Client: The target is NADH-quinone oxidoreductase subunit F from the Terrabacteria group, possibly just one domain of it.

Target sequence: MDINVCIGSACHLKGSYDVIKEFQKLLKEYNLEDKITLKGAFCLNHCVEAVSTKIDNEKVISMTPEKVKPLLEEIAKEHKWNI

Starting binder: NSRQRKRRAAAKAIKIVDDVLAEVKKLVPASKLKDFIEEVQETKNLIIAWSESDSDDLDEVNEGLGELAVMPTTEFDLDYIPKLNTAFEILANQ

This is the structural model for those sequences.
């Protein structure tokens, strides 16, 4: 499973570095590093919203550092991963 | 010509990536740098390949710079994403 965080200029101003740090922290804490690959992507045309984040080929969602924990918990529940 | 513009842009972007590596080396022990150095070299190779091609497709370069941006940097708390943004924008605006 891939999680792509937008790291373009607009998303950087909106806190993409802090989102990435929170993902890195919780993926390690939840022992999910072998199940979820964190990736960065530059947006060429699109980031005027909160930090754009894409899970595999699904819809783009808005992320903040505070939303990372409930997101990972929801993903783990859906896949029946023990965290 | 367009190939020459791409080569000049590639040289500028590569210099920025090299500057990022130099800053990371000042802050991070060499024993923790192997994967980062390898990714830097791979990303530079992707930029060079793009500059030598007829394609305007930057998807592989985007992926390489994106990998550098999310490599484990929690140990040294260095935010070099703005520099990687600058490098990508230089390439994308050619």
């Amino acid at each position: 499973m891939d999680i792509n965080v937008c790291i373009g200029s607009a998303c950087h101003l909106k806190g993409s570095y802090d989102v990435i740090k929170e993902f890195q922290k919780l993926l390690k804490e939840y022992n999910l590093e072998d199940k979820i690959t964190l990736k960065g992507a530059f947006c060429l045309n699109h980031c005027v919203e909160a930090v754009s984040t894409k899970i595999d080929n699904e819809k783009v969602i808005s992320m903040t550092p505070e939303k990372v924990k409930p997101l990972l918990e929801e993903i783990a529940k859906e896949h029946k991963w023990n965290i | 010509n367009s190939r020459q513009r791409k080569r000049r842009a590639a040289a500028k972007a590569i210099k920025i990536v090299d500057d990022v590596l130099a800053e990371v080396k000042k802050l991070v022990p060499a024993s923790k740098l192997k994967d980062f150095i390898e990714e830097v070299q791979e990303t530079k190779n992707l930029i060079i390949a793009w500059s030598e091609s007829d394609s305007d497709d930057l998807d592989e370069v985007n992926e390489g710079l994106g990998e550098l941006a999310v490599m484990p940097t929690t140990e040294f708390d260095l935010d070099y994403i703005p520099k990687l943004n600058t490098a990508f924008e230089i390439l994308a605006n050619q």

Consultant: All the structures and binding effects we discuss are predicted, not measured.

Client: Would the binder bind better or worse after swapping N to D at position 45 and T to V at position 73?

Consultant: Better, by prediction. In helix 3, T73 only grazes the target, whereas V73 rests against its Y17, I20 and K21. Replacing a hydroxyl with a methyl plausibly suits that largely nonpolar patch. Position 45 makes no steady contact either way, though neither swap is tested alone. This becomes the running best.

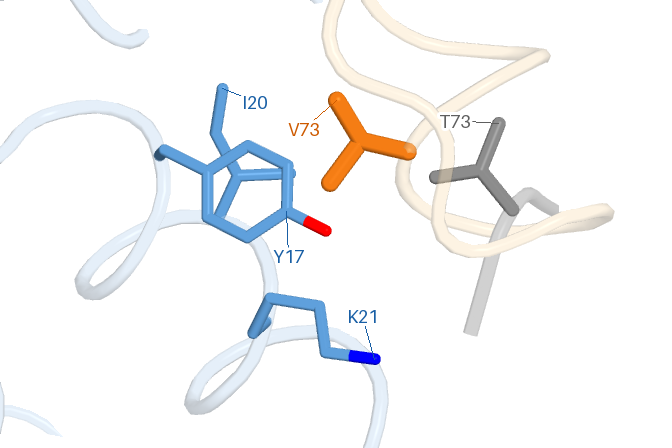
T to V at position 73 beside target Y17, I20 and K21, with the old side chain gray, the new orange and target residues blue. Each close-up shows one of several predicted models, with close polar atoms joined by dashes; only those that persist from model to model count as bonds in the text.

Client: What affinity change is expected for T to A at position 74?

Consultant: A predicted decrease, so T74 stays. Threonine sits against the target's Q24, and alanine seems too short to replace it. The binder's neighboring V73 also loses target Y17 and I20.

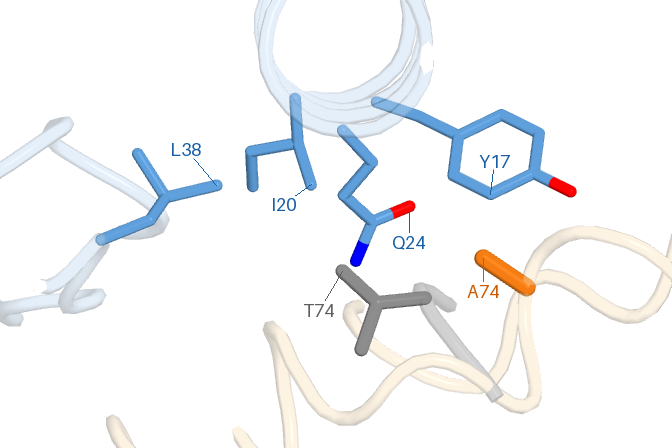
T to A at position 74, with target Y17, I20, Q24 and L38.

Client: Could N to Y at position 62, L to V at position 84 and Q to N at position 94 tighten the hold?

Consultant: Yes, the modelled hold is tighter, and all three carry forward. V84, in helix 4, meets the target's F42 more closely than leucine, and binder E89 gains a hydrogen bond to target S9. Yet Y62 gives up asparagine's hydrogen bond to the F42 backbone, and position 94 has no steady contact, so the cause is unclear.

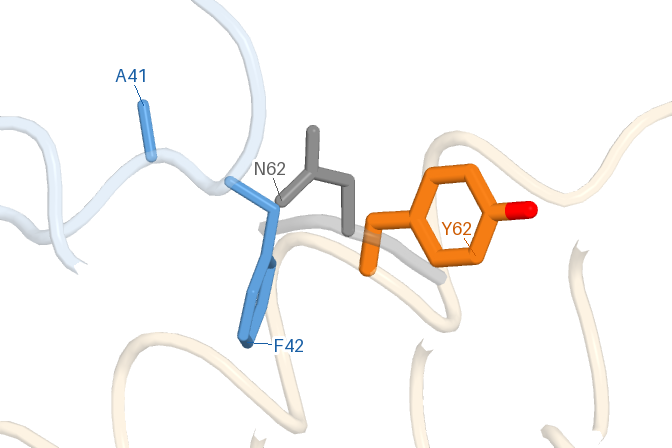
N to Y at position 62, with target A41 and F42.

Client: Are V to L at position 84 and F to Y at position 88 neutral for binding?

Consultant: No, together they are predicted to help, giving a new running best with L84 restored. Both positions lie against the target's F42 before and after. Tyrosine keeps the aromatic ring and adds a hydroxyl, but shows no new hydrogen bond. Helix 3 trades some contacts for others, leaving no clear explanation.

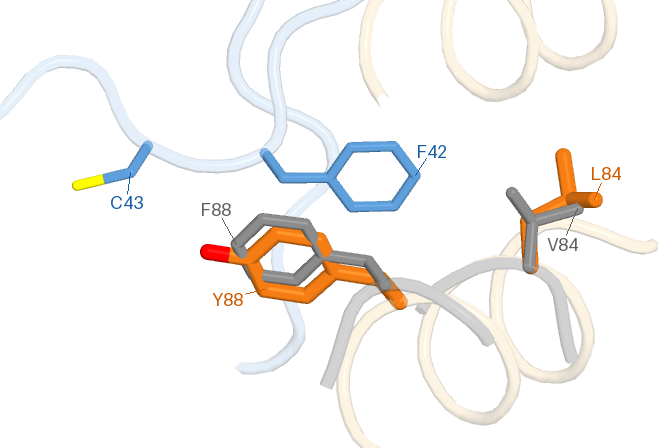
F to Y at position 88 and V to L at position 84, with target F42 and C43.

Client: Assess whether G to D at position 66, I to M at position 81 and E to D at position 89 damage binding.

Consultant: They do; predicted binding suffers badly, and the running best stands. D66 presses against target G40 and F42, perhaps burying a charge where glycine leaves room. M81 keeps isoleucine's partners and adds target I20, while the shorter D89 loses a faint contact with target S9. Any of them could contribute.

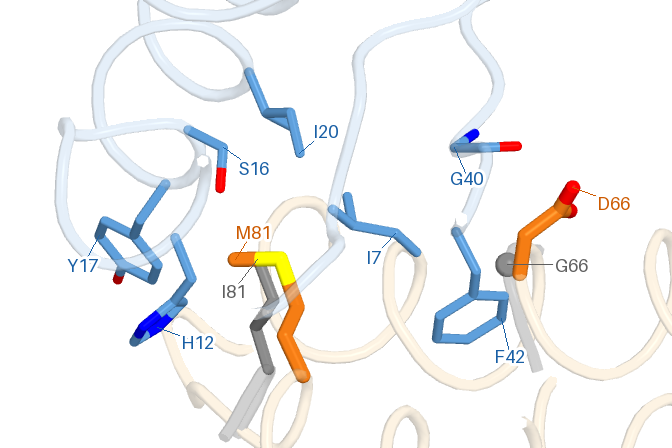
I to M at position 81 and G to D at position 66, with target I7, H12, Y17, I20, G40 and F42.

Client: Is binding better or worse after D to S at position 79 and N to K at position 85?

Consultant: Far worse, the prediction says, so neither is kept. In the running best, loop residue D79 hydrogen-bonds to target H12, and N85 to the backbone of target I7. Serine may be too short and lysine too long for those roles, but this variant has no reliable pose to check.

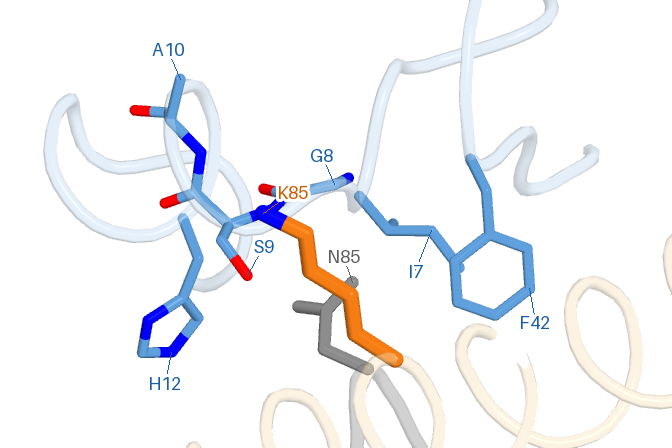
N to K at position 85, overlaid on the earlier design's pose, with target I7, G8, S9 and F42.

Client: How should affinity change with P to V at position 72?

Consultant: It is expected to increase, making this the running best. Proline only brushes target Q24 and valine makes no steady contact, so the benefit looks indirect. Removing proline may relax helix 3, where V73 now settles against target Y17, I20 and K21, although other contacts are lost.

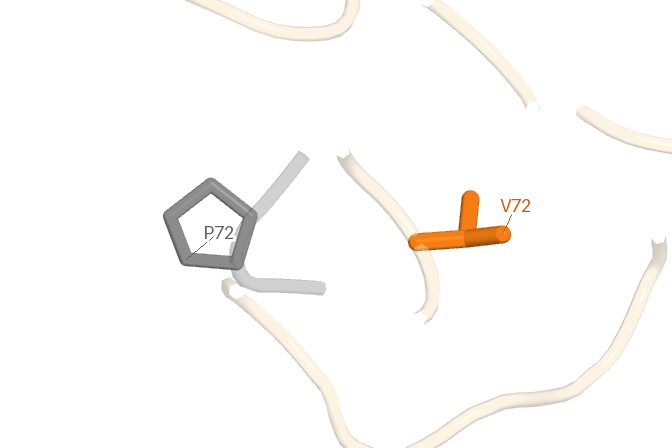
P to V at position 72, with the old binder overlaid on the new pose and no target residue near enough to draw.

Client: Could V to W at position 73, L to S at position 78 and N to T at position 85 strengthen the grip?

Consultant: No, the computed grip is much looser, with no trustworthy pose, and we discard the variant. Tryptophan may overcrowd valine's patch, and threonine may miss N85's hydrogen bond to target S9. L78 has little contact to lose. The blame cannot be divided.

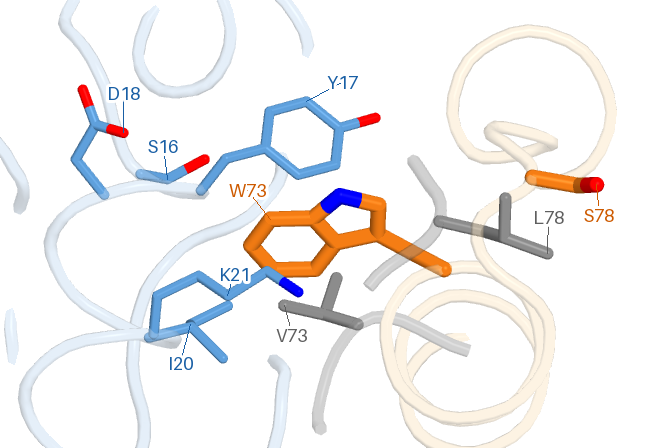
V to W at position 73 and L to S at position 78, with target Y17, I20 and K21.

Client: Are L to Q at position 65 and L to M at position 78 neutral?

Consultant: No, the pair is predicted to be detrimental and is dropped. Position 65 still lies against target F42, and position 78 still skims target Y17. The contacts don't explain the loss, though polar glutamine may be a poorer partner for a phenyl ring.

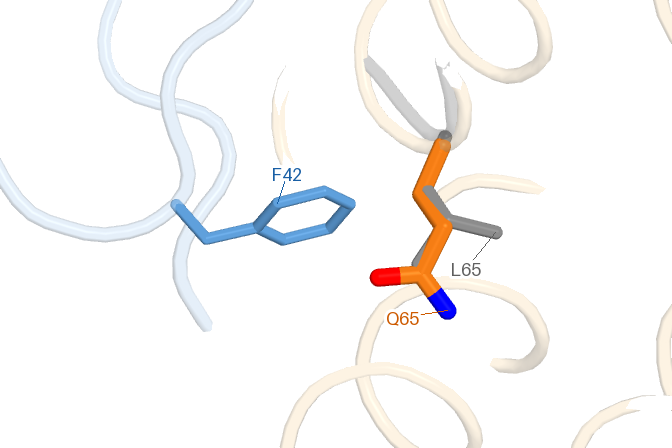
L to Q at position 65, with target F42.

Client: Do V to M at position 70 and D to N at position 79 harm binding?

Consultant: They do, in the model, so the running best is unchanged. M70 keeps valine's contacts with target I20 and K39 and adds L38 and G40. N79 stays against target Y17 but loses H12, hydrogen bond included. That loss may outweigh the extra packing, or methionine may itself fit poorly.

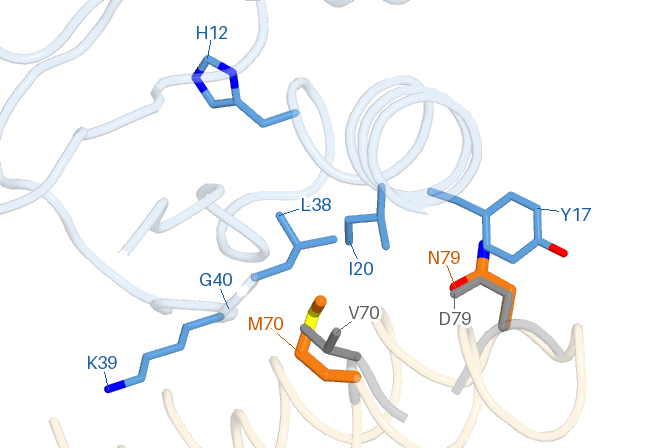
V to M at position 70 and D to N at position 79, with target H12, Y17, I20, L38, K39 and G40.

Client: Would binding be better or worse after L to A at position 84 and Y to A at position 88?

Consultant: Worse, apparently, in the prediction, and both are set aside. The alanines each touch target F42, and the binder even gains contacts elsewhere. Still, methyl groups presumably cover that ring less fully than the larger side chains.

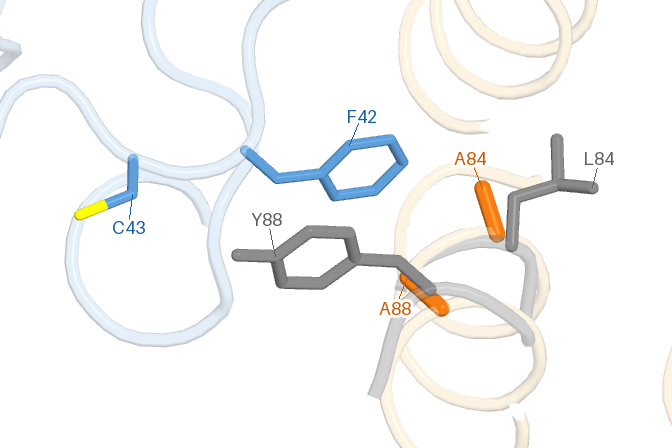
Y to A at position 88 and L to A at position 84, with target F42 and C43.

Client: What is the expected affinity change for Y to E at position 62, T to E at position 74 and F to Y at position 76?

Consultant: A large predicted decrease, so none carries forward. Unlike tyrosine, E62 hydrogen-bonds to the backbone of target F42 and C43. E74 still touches target Q24 but loses the backbone hydrogen bond, and position 76 has no steady contact. Shedding water from two new charges may cost more than the new bonds repay.

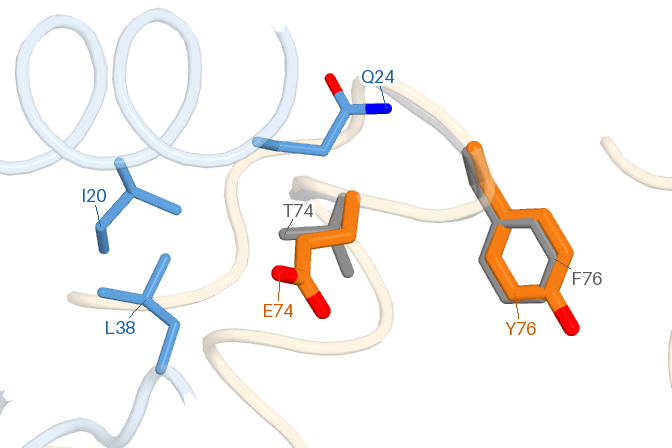
T to E at position 74 and F to Y at position 76, with target I20, Q24 and L38.

Client: Could T to E at position 74 with L to I at position 78 give a tighter hold?

Consultant: No, the predicted hold is looser, and we keep the running best. Here E74 preserves both the packing and the backbone hydrogen bond to target Q24, while I78, like leucine, hardly reaches target Y17. The contacts offer no explanation.

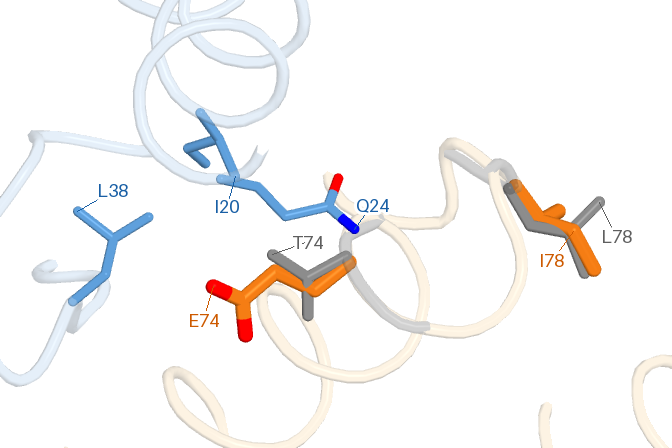
T to E at position 74 and L to I at position 78, with target I20, Q24 and L38.

Client: Is it neutral to swap Y to N at position 62 and Y to F at position 88?

Consultant: No, it is computed to be strongly detrimental, so both tyrosines stay. N62 regains its hydrogen bond to the target's F42 backbone, and F88 still meets that residue, while binder N85 loses target G8. Again, a closer polar contact at position 62 accompanies a poorer prediction, though that swap is never isolated.

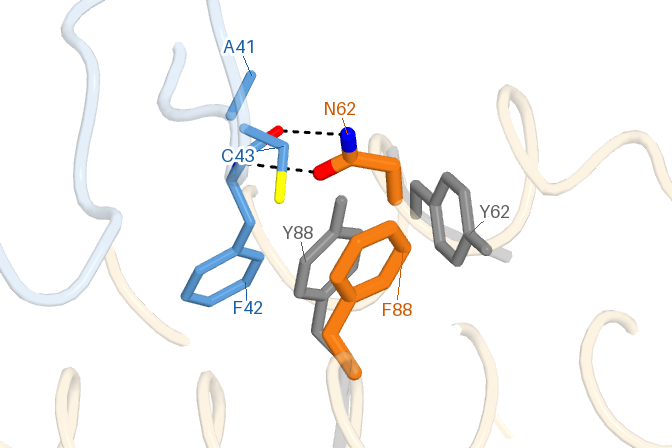
Y to N at position 62 and Y to F at position 88, with target A41, F42 and C43.

Client: Assess whether P to Q at position 82 and Y to F at position 88 damage binding.

Consultant: They do; modelled binding suffers, and neither is adopted. Proline rests against target H12, which glutamine only grazes, while F88 keeps target F42. Losing proline's compact fit may matter, but so may losing tyrosine's hydroxyl.

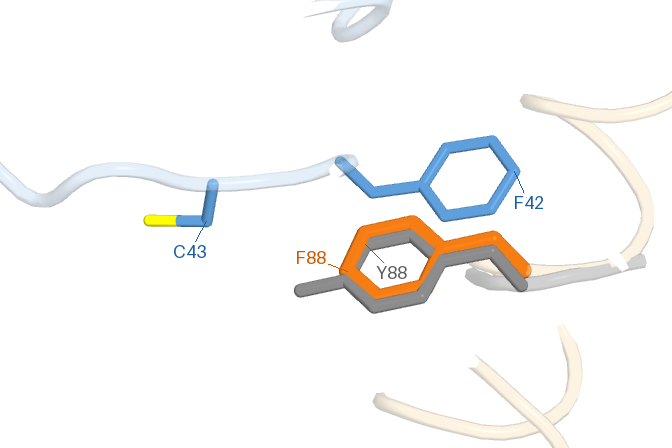
Y to F at position 88, with target F42 and C43.

Client: Would the binder do better or worse after I to V at position 81?

Consultant: Far worse, by prediction, so I81 stays. Isoleucine touches target I7 and H12, whereas valine, one carbon smaller, reaches only I7. Binder D79 also loses its packing on H12, and V70 its contact with target I20. That carbon seems to help seat the surrounding interface.

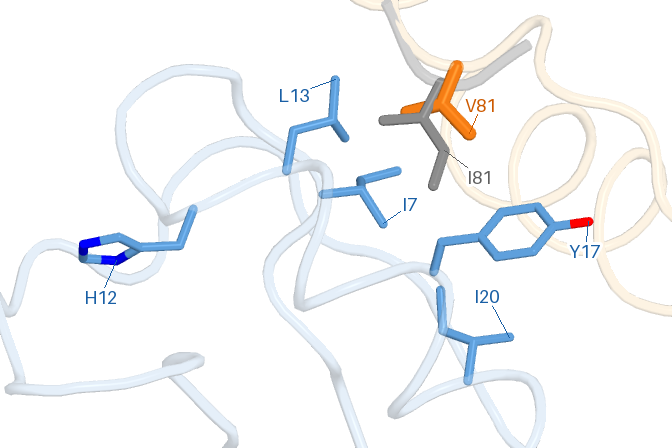
I to V at position 81, with target I7, H12, Y17 and I20.

Client: Which design is best overall?

Consultant: The variant that introduces V72, which also carries D45, Y62, V73, Y88 and N94. It is predicted to bind far better than the start, with a confidently modelled interface.

Final sequence: NSRQRKRRAAAKAIKIVDDVLAEVKKLVPASKLKDFIEEVQETKDLIIAWSESDSDDLDEVYEGLGELAVMVVTEFDLDYIPKLNTAYEILANN

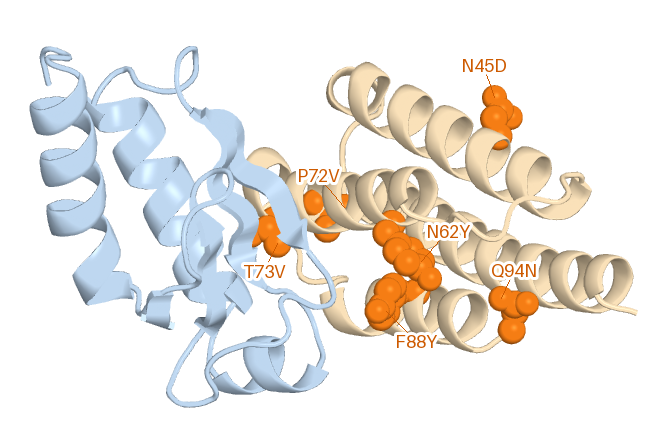
The final complex, with the target pale blue, the binder pale orange and side chains differing from the start as orange spheres.

Client: What does this target want from a binder?

Consultant: The predictions favor nonpolar cover in three places: L65 and Y88 against target F42, V70 and V73 around target I20, and I81 and P82 beside target H12. Among polar binder residues, they favor T74 at target Q24, D77 forming a salt bridge with target K21, D79 bonding to target H12, and N85 bonding to target S9.

Single swaps give the clearest evidence: keep isoleucine over valine at 81, threonine over alanine at 74, and valine over proline at 72. Combined swaps more tentatively favor tyrosine at 62 and 88, and argue against acids at 62, 66 and 74, tryptophan at 73, or replacing D79 or N85. Avoid chasing extra contacts alone, since several variants gain them and are still predicted to bind worse.